Scientist: How does a binder grip strands and loops where acidic side chains surround exposed aromatic rings? Charges need partners or water, while rings favor cover. The target is a CXXC motif containing zinc binding protein from Entomobryomorpha, and the binder is a helical minibinder of 81 residues.

Target: MGKLGLQISARLESVKQIEVCGSDFRWYIKTRCTNCGELSDKWQYVTVSETHEGRTGRSDCHMKAKCKGCTREVSLVILEDTIKPYIYNEDKEEEFQTIVVFEGRGVEVADFEFRGGWVVKALNSSTSFDNVDLTEKDWADFDERSGESVAIYELQHKIVRA

Starting binder: NPALEAQLEEYAAKYYELRQKLREAQEYREAVEAAARAGEGGEDLRKAIAALERFEEYLERKIRRVREKMIRLEEEMERHQ

Here is the predicted structure of the unmutated complex.
Amino acid sequence: MGKLGLQISARLESVKQIEVCGSDFRWYIKTRCTNCGELSDKWQYVTVSETHEGRTGRSDCHMKAKCKGCTREVSLVILEDTIKPYIYNEDKEEEFQTIVVFEGRGVEVADFEFRGGWVVKALNSSTSFDNVDLTEKDWADFDERSGESVAIYELQHKIVRA
Amino acid sequence: NPALEAQLEEYAAKYYELRQKLREAQEYREAVEAAARAGEGGEDLRKAIAALERFEEYLERKIRRVREKMIRLEEEMERHQ
Repeated sequence: MGKLGLQISARLESVKQIEVCGSDFRWYIKTRCTNCGELSDKWQYVTVSETHEGRTGRSDCHMKAKCKGCTREVSLVILEDTIKPYIYNEDKEEEFQTIVVFEGRGVEVADFEFRGGWVVKALNSSTSFDNVDLTEKDWADFDERSGESVAIYELQHKIVRA
Repeated sequence: NPALEAQLEEYAAKYYELRQKLREAQEYREAVEAAARAGEGGEDLRKAIAALERFEEYLERKIRRVREKMIRLEEEMERHQ
């Protein structure tokens, strides 16, 4: 059973933070079987709101499957209390920050892909941009309250042992 | 191919949404420029104009990327007819 953290980094322009909103946010991932090494061939998503009952009914998980290579039953949990925003820090620009931790049984998260559903908060106003699409790893908008351009560039991710 | 058609429709919707956003940004920038010519001044208006120009450049790039993807999908659909 292993915990893997998703870290991201970005260059932010007039952005306070990047966050996820709600239990329906879709985390798009690929997984690897820890028994046979089989890597999932397609992107799949997991959400906090979609749960599956465990084998004994004692613990819920967010993904439950059998490995295509070895048929071992595997499961994955999003650790909800680890979900954090990526926060602008002028002293540590573009440093990686952990935004979520996954815990796998028989499986590990191997990759992540940015898609839509992000929330971006402006640095110099109360403006919030909802349902932001980060699929192409850049984004910009105009903040009418501050009269400033807001942007996200150089978006990167990595998976680390937590 | 229904999967390719659905994908193309999704990109088309995105394209028109981005075009609408671009028009709105351009109209707003023109209004700010008109206010500046009328003697309303200051650094705030100049900064807002520059910010809108940066946002418009972003929208233009995004529109180009979406259009290129639509073209590639149309070519894929023609090859598999």

Colleague: Every structure and outcome here is computed, and none is measured. Each variant mutates the working design, meaning the best binder so far.

Scientist: Take K14E, A51L and L52R. Lys14 grazes the target's Asp133, Ala51 rests against its Phe142, Glu148 and Ser149, and Leu52 against Phe142. Would you expect a looser hold?

Colleague: Yes, far looser in the prediction, so the starting design stays. No reliable binding arrangement emerges. Crowding at 51, charge beside a ring and repulsion at 14 are all plausible causes.

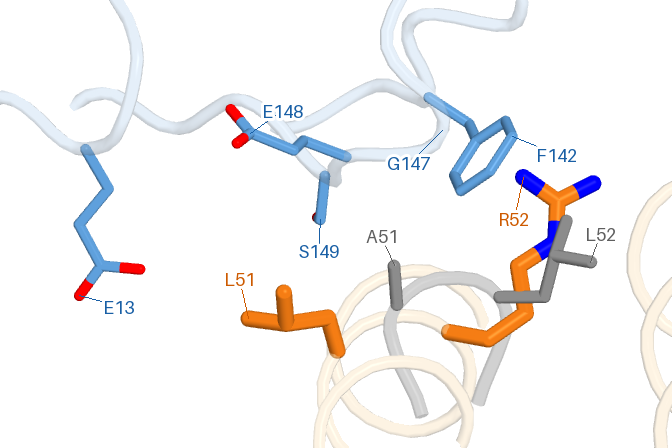
A51L and L52R near target Phe142, Glu148 and Ser149, with old side chains gray, new ones orange and target residues blue. In every panel, a dashed line is a polar contact in that particular model; only those that persist from model to model count as bonds in the text.

Scientist: Arg54 forms a salt bridge with the target's Glu13. Does R54S help, hurt or do neither?

Colleague: Neither, by prediction, and it is not kept. Serine only brushes target Ser149. The bridge seems dispensable, perhaps because water competes for both charges.

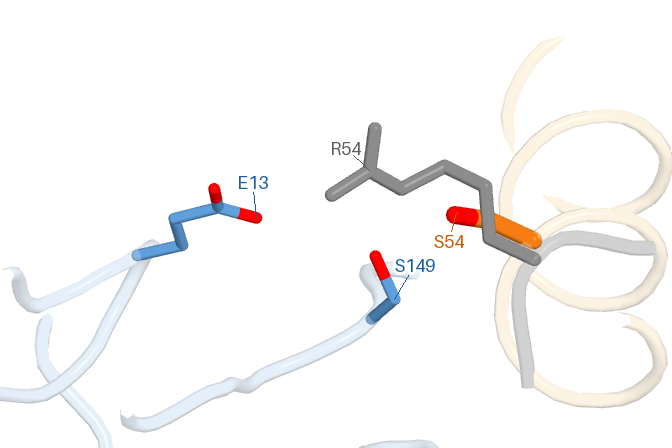
R54S with target Glu13 and Ser149.

Scientist: Lys47 skims target Gly147, Phe55 lies against target Ala140, Asp141 and Phe142, and Tyr58 against target Trp139 and Ala140. Are K47S, F55T and Y58I positive, negative or null for affinity?

Colleague: Negative in the model, so they are dropped. The binder shifts, and Ser47 has no lasting partner. Thr55 hydrogen-bonds to target Ser149 but leaves Phe142, while Ile58 still meets Trp139 and Ala140. Replacing both rings with smaller, branched side chains may spoil the fit.

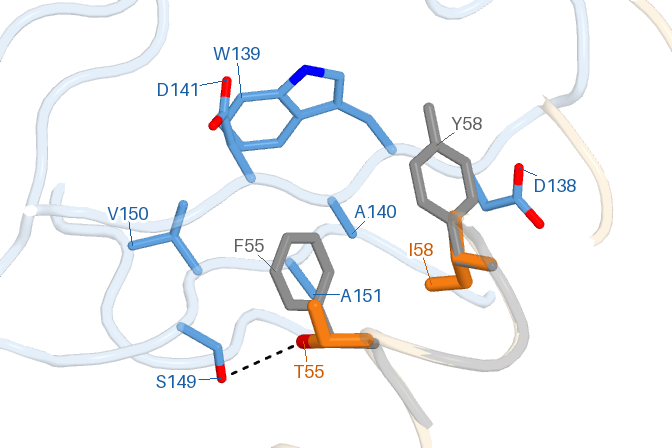
F55T and Y58I along target Asp138 to Asp141 and Ser149, with the old binder laid onto the new pose.

Scientist: Ala48 lightly touches target Phe142 and Gly147, beside the patch Ala51 and Leu52 cover. With A48L, A51E and L52F, is binding tighter or looser?

Colleague: Predicted looser, and the working design stands. Leu48 and Phe52 meet target Phe142, and Glu51 hydrogen-bonds to target Ser149, but the binder's Tyr28 loses Phe142. The added bulk may displace it, and Glu51 also sits against the target's like-charged Glu148.

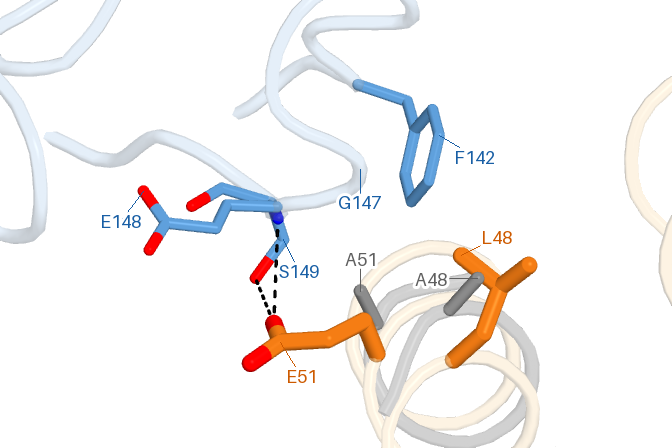
A51E and A48L beside target Phe142, Gly147, Glu148 and Ser149.

Scientist: Lys62 pairs with target Glu136, and Arg65 with both Glu136 and Asp138. True or false: K62E and R65Q, with A48K near target Phe142, cost binding.

Colleague: True, with a large predicted loss, so none is kept. The model cannot place the binder convincingly. Stripping positive charge opposite an acidic loop may contribute, but no mutation is isolated.

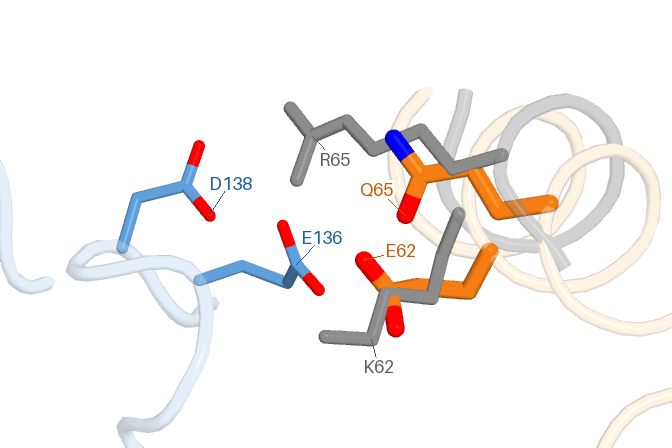
R65Q and K62E opposite target Glu136 and Asp138.

Scientist: Glu10 and Tyr11 in the first helix, and Arg61 in the second, have no lasting target contacts. How do E10H, Y11K and R61W change engagement?

Colleague: They strengthen predicted engagement, and this becomes the working design. Trp61 lies against target Asp138, Lys11 just reaches target Glu136, and His10 stays free. The binder's Tyr58 gains a hydrogen bond to Asp138 and contact with target Tyr153. The interface seems to broaden, though the credit cannot be divided.

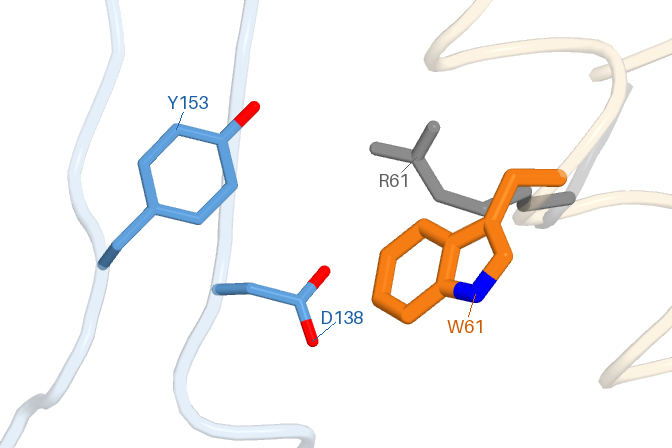
R61W with target Asp138 and Tyr153.

Scientist: Tyr28 and Phe55 both touch target Phe142, and Lys62 now pairs with target Asp138. Would you expect Y28F, F55Y and K62R to loosen the hold?

Colleague: Yes, greatly in the prediction, and they are discarded. No dependable complex appears, despite such conservative substitutions. A hydroxyl at 55 might lack room against the target's strand, but that is conjecture.

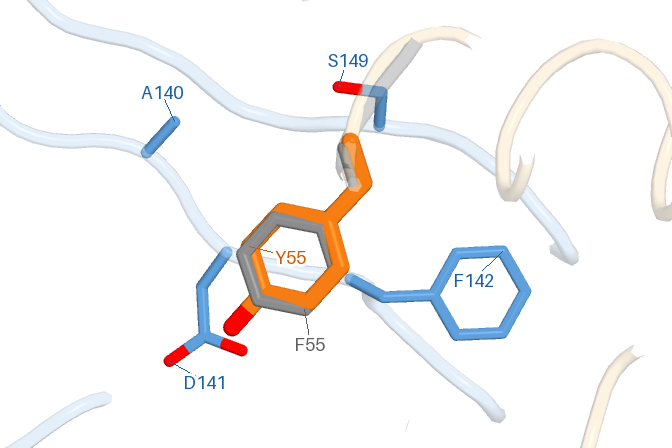
F55Y near target Ala140, Asp141 and Phe142, with the variant laid onto the earlier design's pose.

Scientist: Ala48, Ala51 and Phe55 still surround target Phe142. Rate A48R, A51G and F55L: helpful, harmful or neutral?

Colleague: Helpful, as computed, and they join the working design. Arg48 covers Phe142 and binds target Glu144 through both charge and backbone. Gly51 makes only glancing contact, and Leu55 keeps target Ala140 and Asp141. The binder's Tyr28 now hydrogen-bonds to Glu144, and its Lys47 to the backbone of target Ser146. Less bulk in the middle may let the helix settle toward this loop.

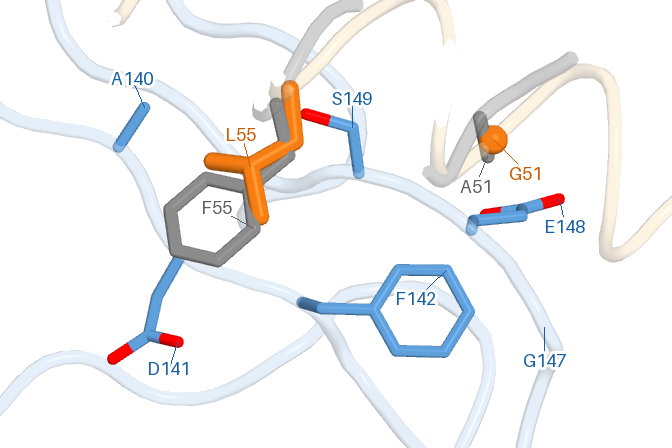
F55L and A51G facing target Ala140 to Phe142 and Gly147 to Ser149.

Scientist: Arg48 holds target Glu144, Gly51 lies near target Ser149, and Leu52 touches target Phe142. Are R48S, G51S and L52V positive, negative or null?

Colleague: Strongly negative for predicted affinity, so they go. Ser51 hydrogen-bonds to target Ser149, Ser48 to the backbone of target Gly147, and Val52 keeps Phe142. But the Glu144 salt bridge disappears, along with the loop hydrogen bonds from the binder's Tyr28 and Lys47. The new bonds apparently cannot compensate.

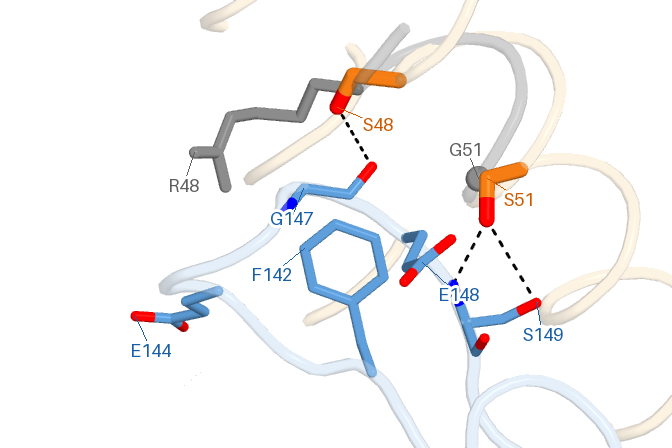
G51S and R48S near target Phe142, Glu144, Gly147 and Ser149.

Scientist: Leu59, in the second helix, has no persistent target contact. Does L59M bind more tightly or more loosely?

Colleague: About equally in the model, so leucine stays. Methionine finds no partner either, and probably serves as a similar hydrophobic filler.

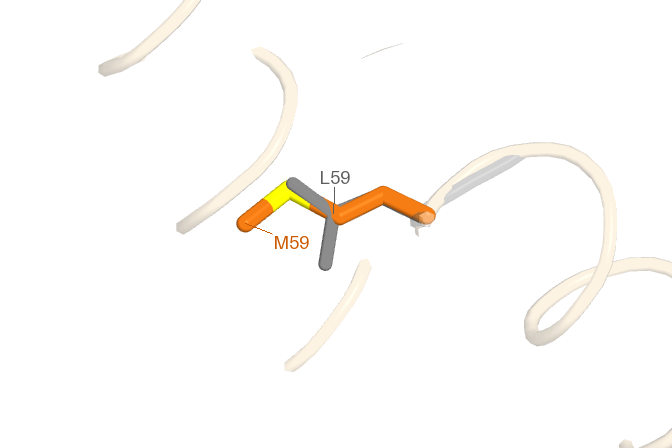
L59M, with no target residue close enough to draw.

Scientist: Tyr28 and Arg48 both engage target Phe142 and Glu144, while Arg54 reaches target Glu13 and Ser149. True or false: Y28S, R48Y and R54G cost binding.

Colleague: True in the prediction, and they are set aside. Tyr48 covers Phe142 and Glu144, but Ser28 loses the target and Gly54 only skims Ser149. Neither 28 nor 48 now offers Glu144 a polar partner, which may matter.

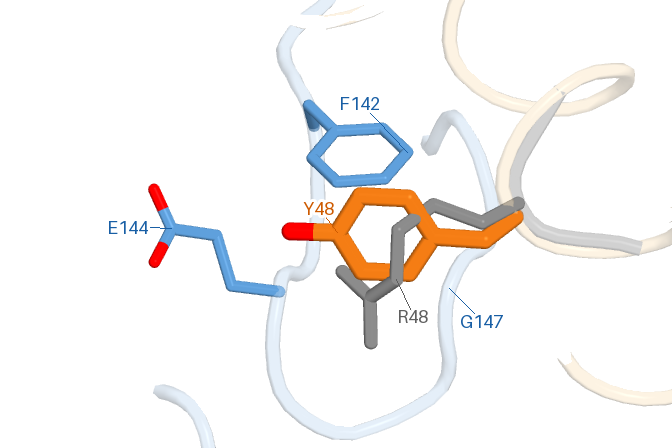
R48Y against target Phe142, Glu144 and Gly147.

Scientist: Leu52 touches target Phe142, Arg54 pairs with target Glu13, and Arg65 with target Asp138. How do L52F, R54E and R65D change engagement?

Colleague: They sharply weaken modelled engagement and are rejected. The binder shifts, with Phe52 spreading onto target Gly147 and Glu148. Glu54 loses the bridge, and Asp65 approaches the target's negative Glu136. Reversing both charges against an acidic surface is a likely contributor.

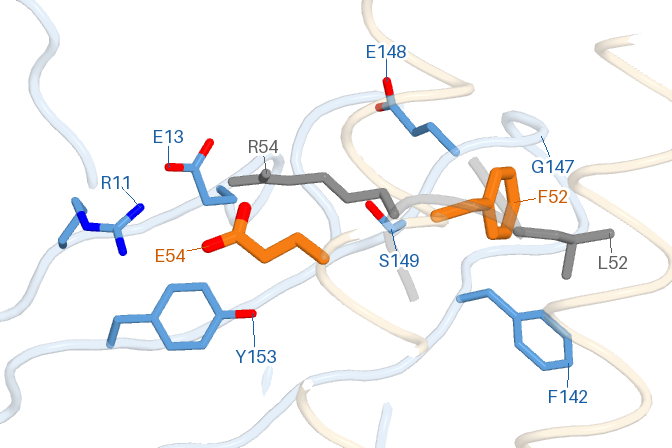
L52F and R54E with target Arg11, Glu13, Phe142, Gly147 and Glu148.

Scientist: Arg54 bridges to target Glu13, Leu55 meets target Ala140 and Asp141, and Lys62 pairs with target Glu136 and Asp138. Would you expect R54K, L55P and K62E to loosen the hold?

Colleague: Yes, severely, by prediction, so the working design remains. No trustworthy arrangement is found. Proline lacks the backbone hydrogen a helix uses, and could distort the contact face at 55, though the other mutations may contribute.

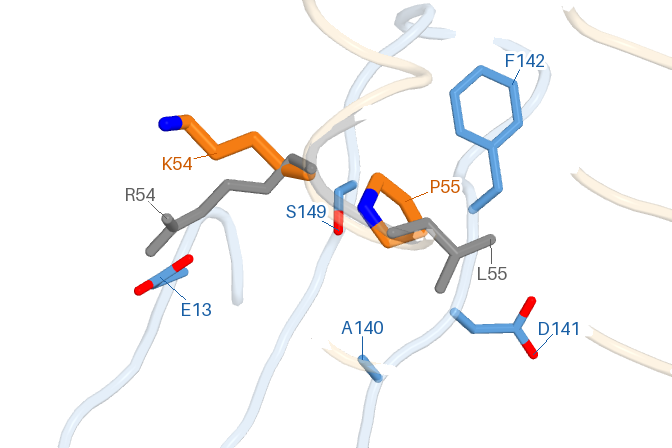
R54K and L55P near target Glu13, Ala140 and Asp141, with the variant laid onto the earlier design's pose.

Scientist: Gly51 and Leu52 face the patch around target Phe142, and Lys62 holds the acidic loop. Do G51S, L52I and K62R help, hurt or do neither?

Colleague: They hurt predicted binding badly and are dropped. Ser51 again hydrogen-bonds to target Ser149, Ile52 keeps Phe142, and Arg62 pairs with target Asp138. Yet the binder's Tyr28 and Lys47 again lose their loop hydrogen bonds. Serine at 51 may reposition the helix, although both serine variants also put a beta-branched residue at 52.

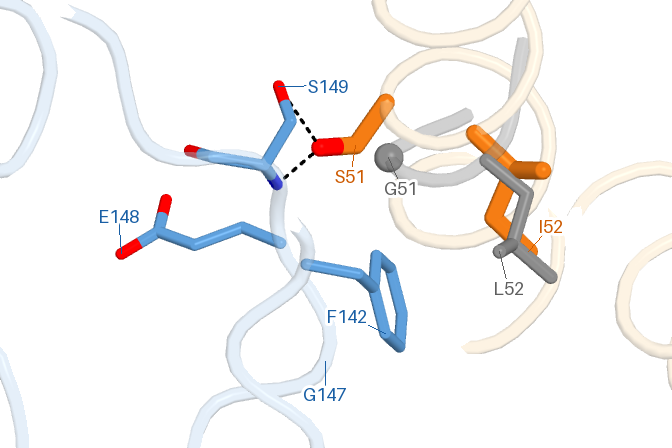
G51S and L52I beside target Phe142, Glu148 and Ser149.

Scientist: Tyr28, Arg48 and Leu52 all touch target Phe142, and the first two also bond to Glu144. Are Y28K, R48Y and L52F positive, negative or null?

Colleague: Null for predicted affinity, so they are not adopted. Lys28 supplies a salt bridge to Glu144, Tyr48 hydrogen-bonds to the backbone of target Glu144 and Arg145, and both new rings meet Phe142. Positions 28 and 48 seem able to trade roles.

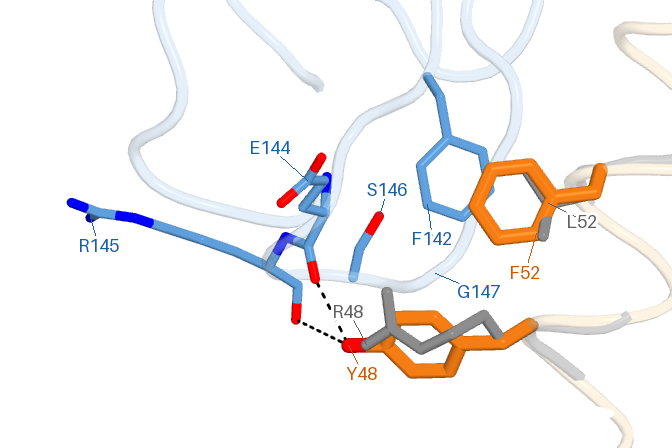
R48Y and L52F with target Phe142 and the Glu144 to Gly147 loop.

Scientist: Lys62 still bridges to target Glu136 and Asp138. Is binding tighter or looser with K62D alone?

Colleague: Neither, in the model, and lysine stays. Asp62 sits near the like-charged Asp138, and the binder's Tyr58 loses that residue. However, its His10 gains hydrogen bonds to target Asp133 and Glu136, perhaps compensating. So losing Lys62's charge need not explain the earlier declines.

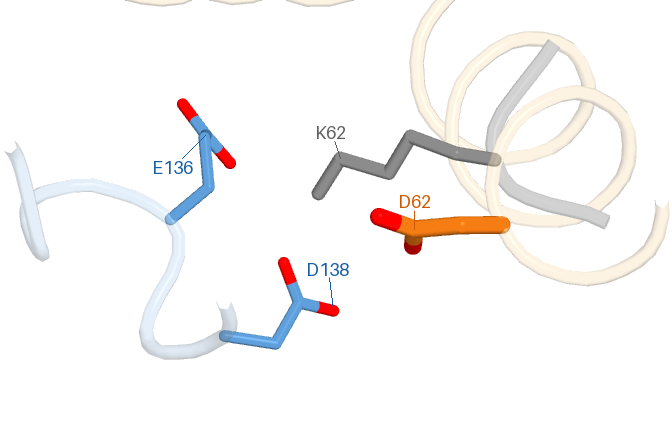
K62D facing target Glu136 and Asp138.

Scientist: Arg64, in the second helix, has no sustained target contact. True or false: R64P costs binding.

Colleague: False; predicted binding improves, and the mutation is kept. Pro64 has no target partner either. The binder's His10 gains contacts with target Asp133 and Thr135, and its Lys14 bridges to Asp133, while its Arg65 loses Asp138. Proline might bend the helix usefully, but the contacts do not establish why it helps.

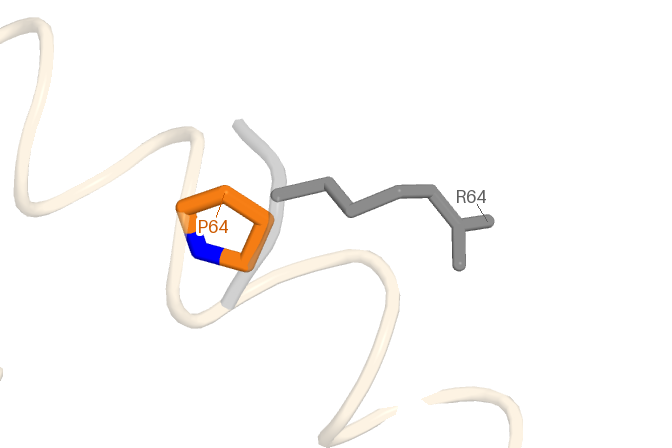
R64P, with no target residue near enough to show.

Scientist: Which design is best overall?

Colleague: That last variant, carrying E10H, Y11K, A48R, A51G, F55L, R61W and R64P. Its predicted binding is far better than the starting design's, with a confidently modelled interface.

Final binder: NPALEAQLEHKAAKYYELRQKLREAQEYREAVEAAARAGEGGEDLRKRIAGLERLEEYLEWKIPRVREKMIRLEEEMERHQ

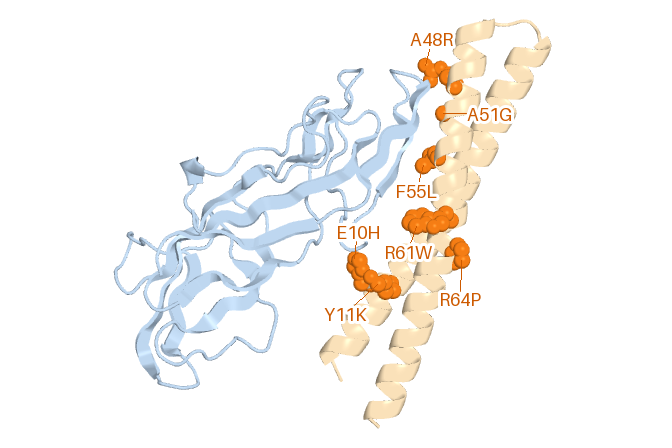
The whole final complex, with the target pale blue, the binder pale orange and side chains that differ from the start as orange spheres.

Scientist: What does this target want from a binder?

Colleague: The predictions favor nonpolar cover for its exposed strand: Tyr28 and Leu52 over target Phe142, Leu55 over target Ala140 and Asp141, and Tyr58 with Trp61 around target Asp138. Position 51 does best tiny, since every variant with a residue larger than alanine there fares worse, always alongside other mutations. The target's Glu144 loop suits long hydrogen-bond donors at 28, 47 and 48, with a positive charge at either 28 or 48.

Around that center, the favored design meets the target's acids with His10 and lysines at 11, 14, 21, 62 and 69, although individual salt bridges, such as those from 54 and 62, appear expendable. The predictions argue against several acidic substitutions together, against proline on the contact face at 55, and against gaining hydrogen bonds to target Ser149 at the expense of the neighboring loop.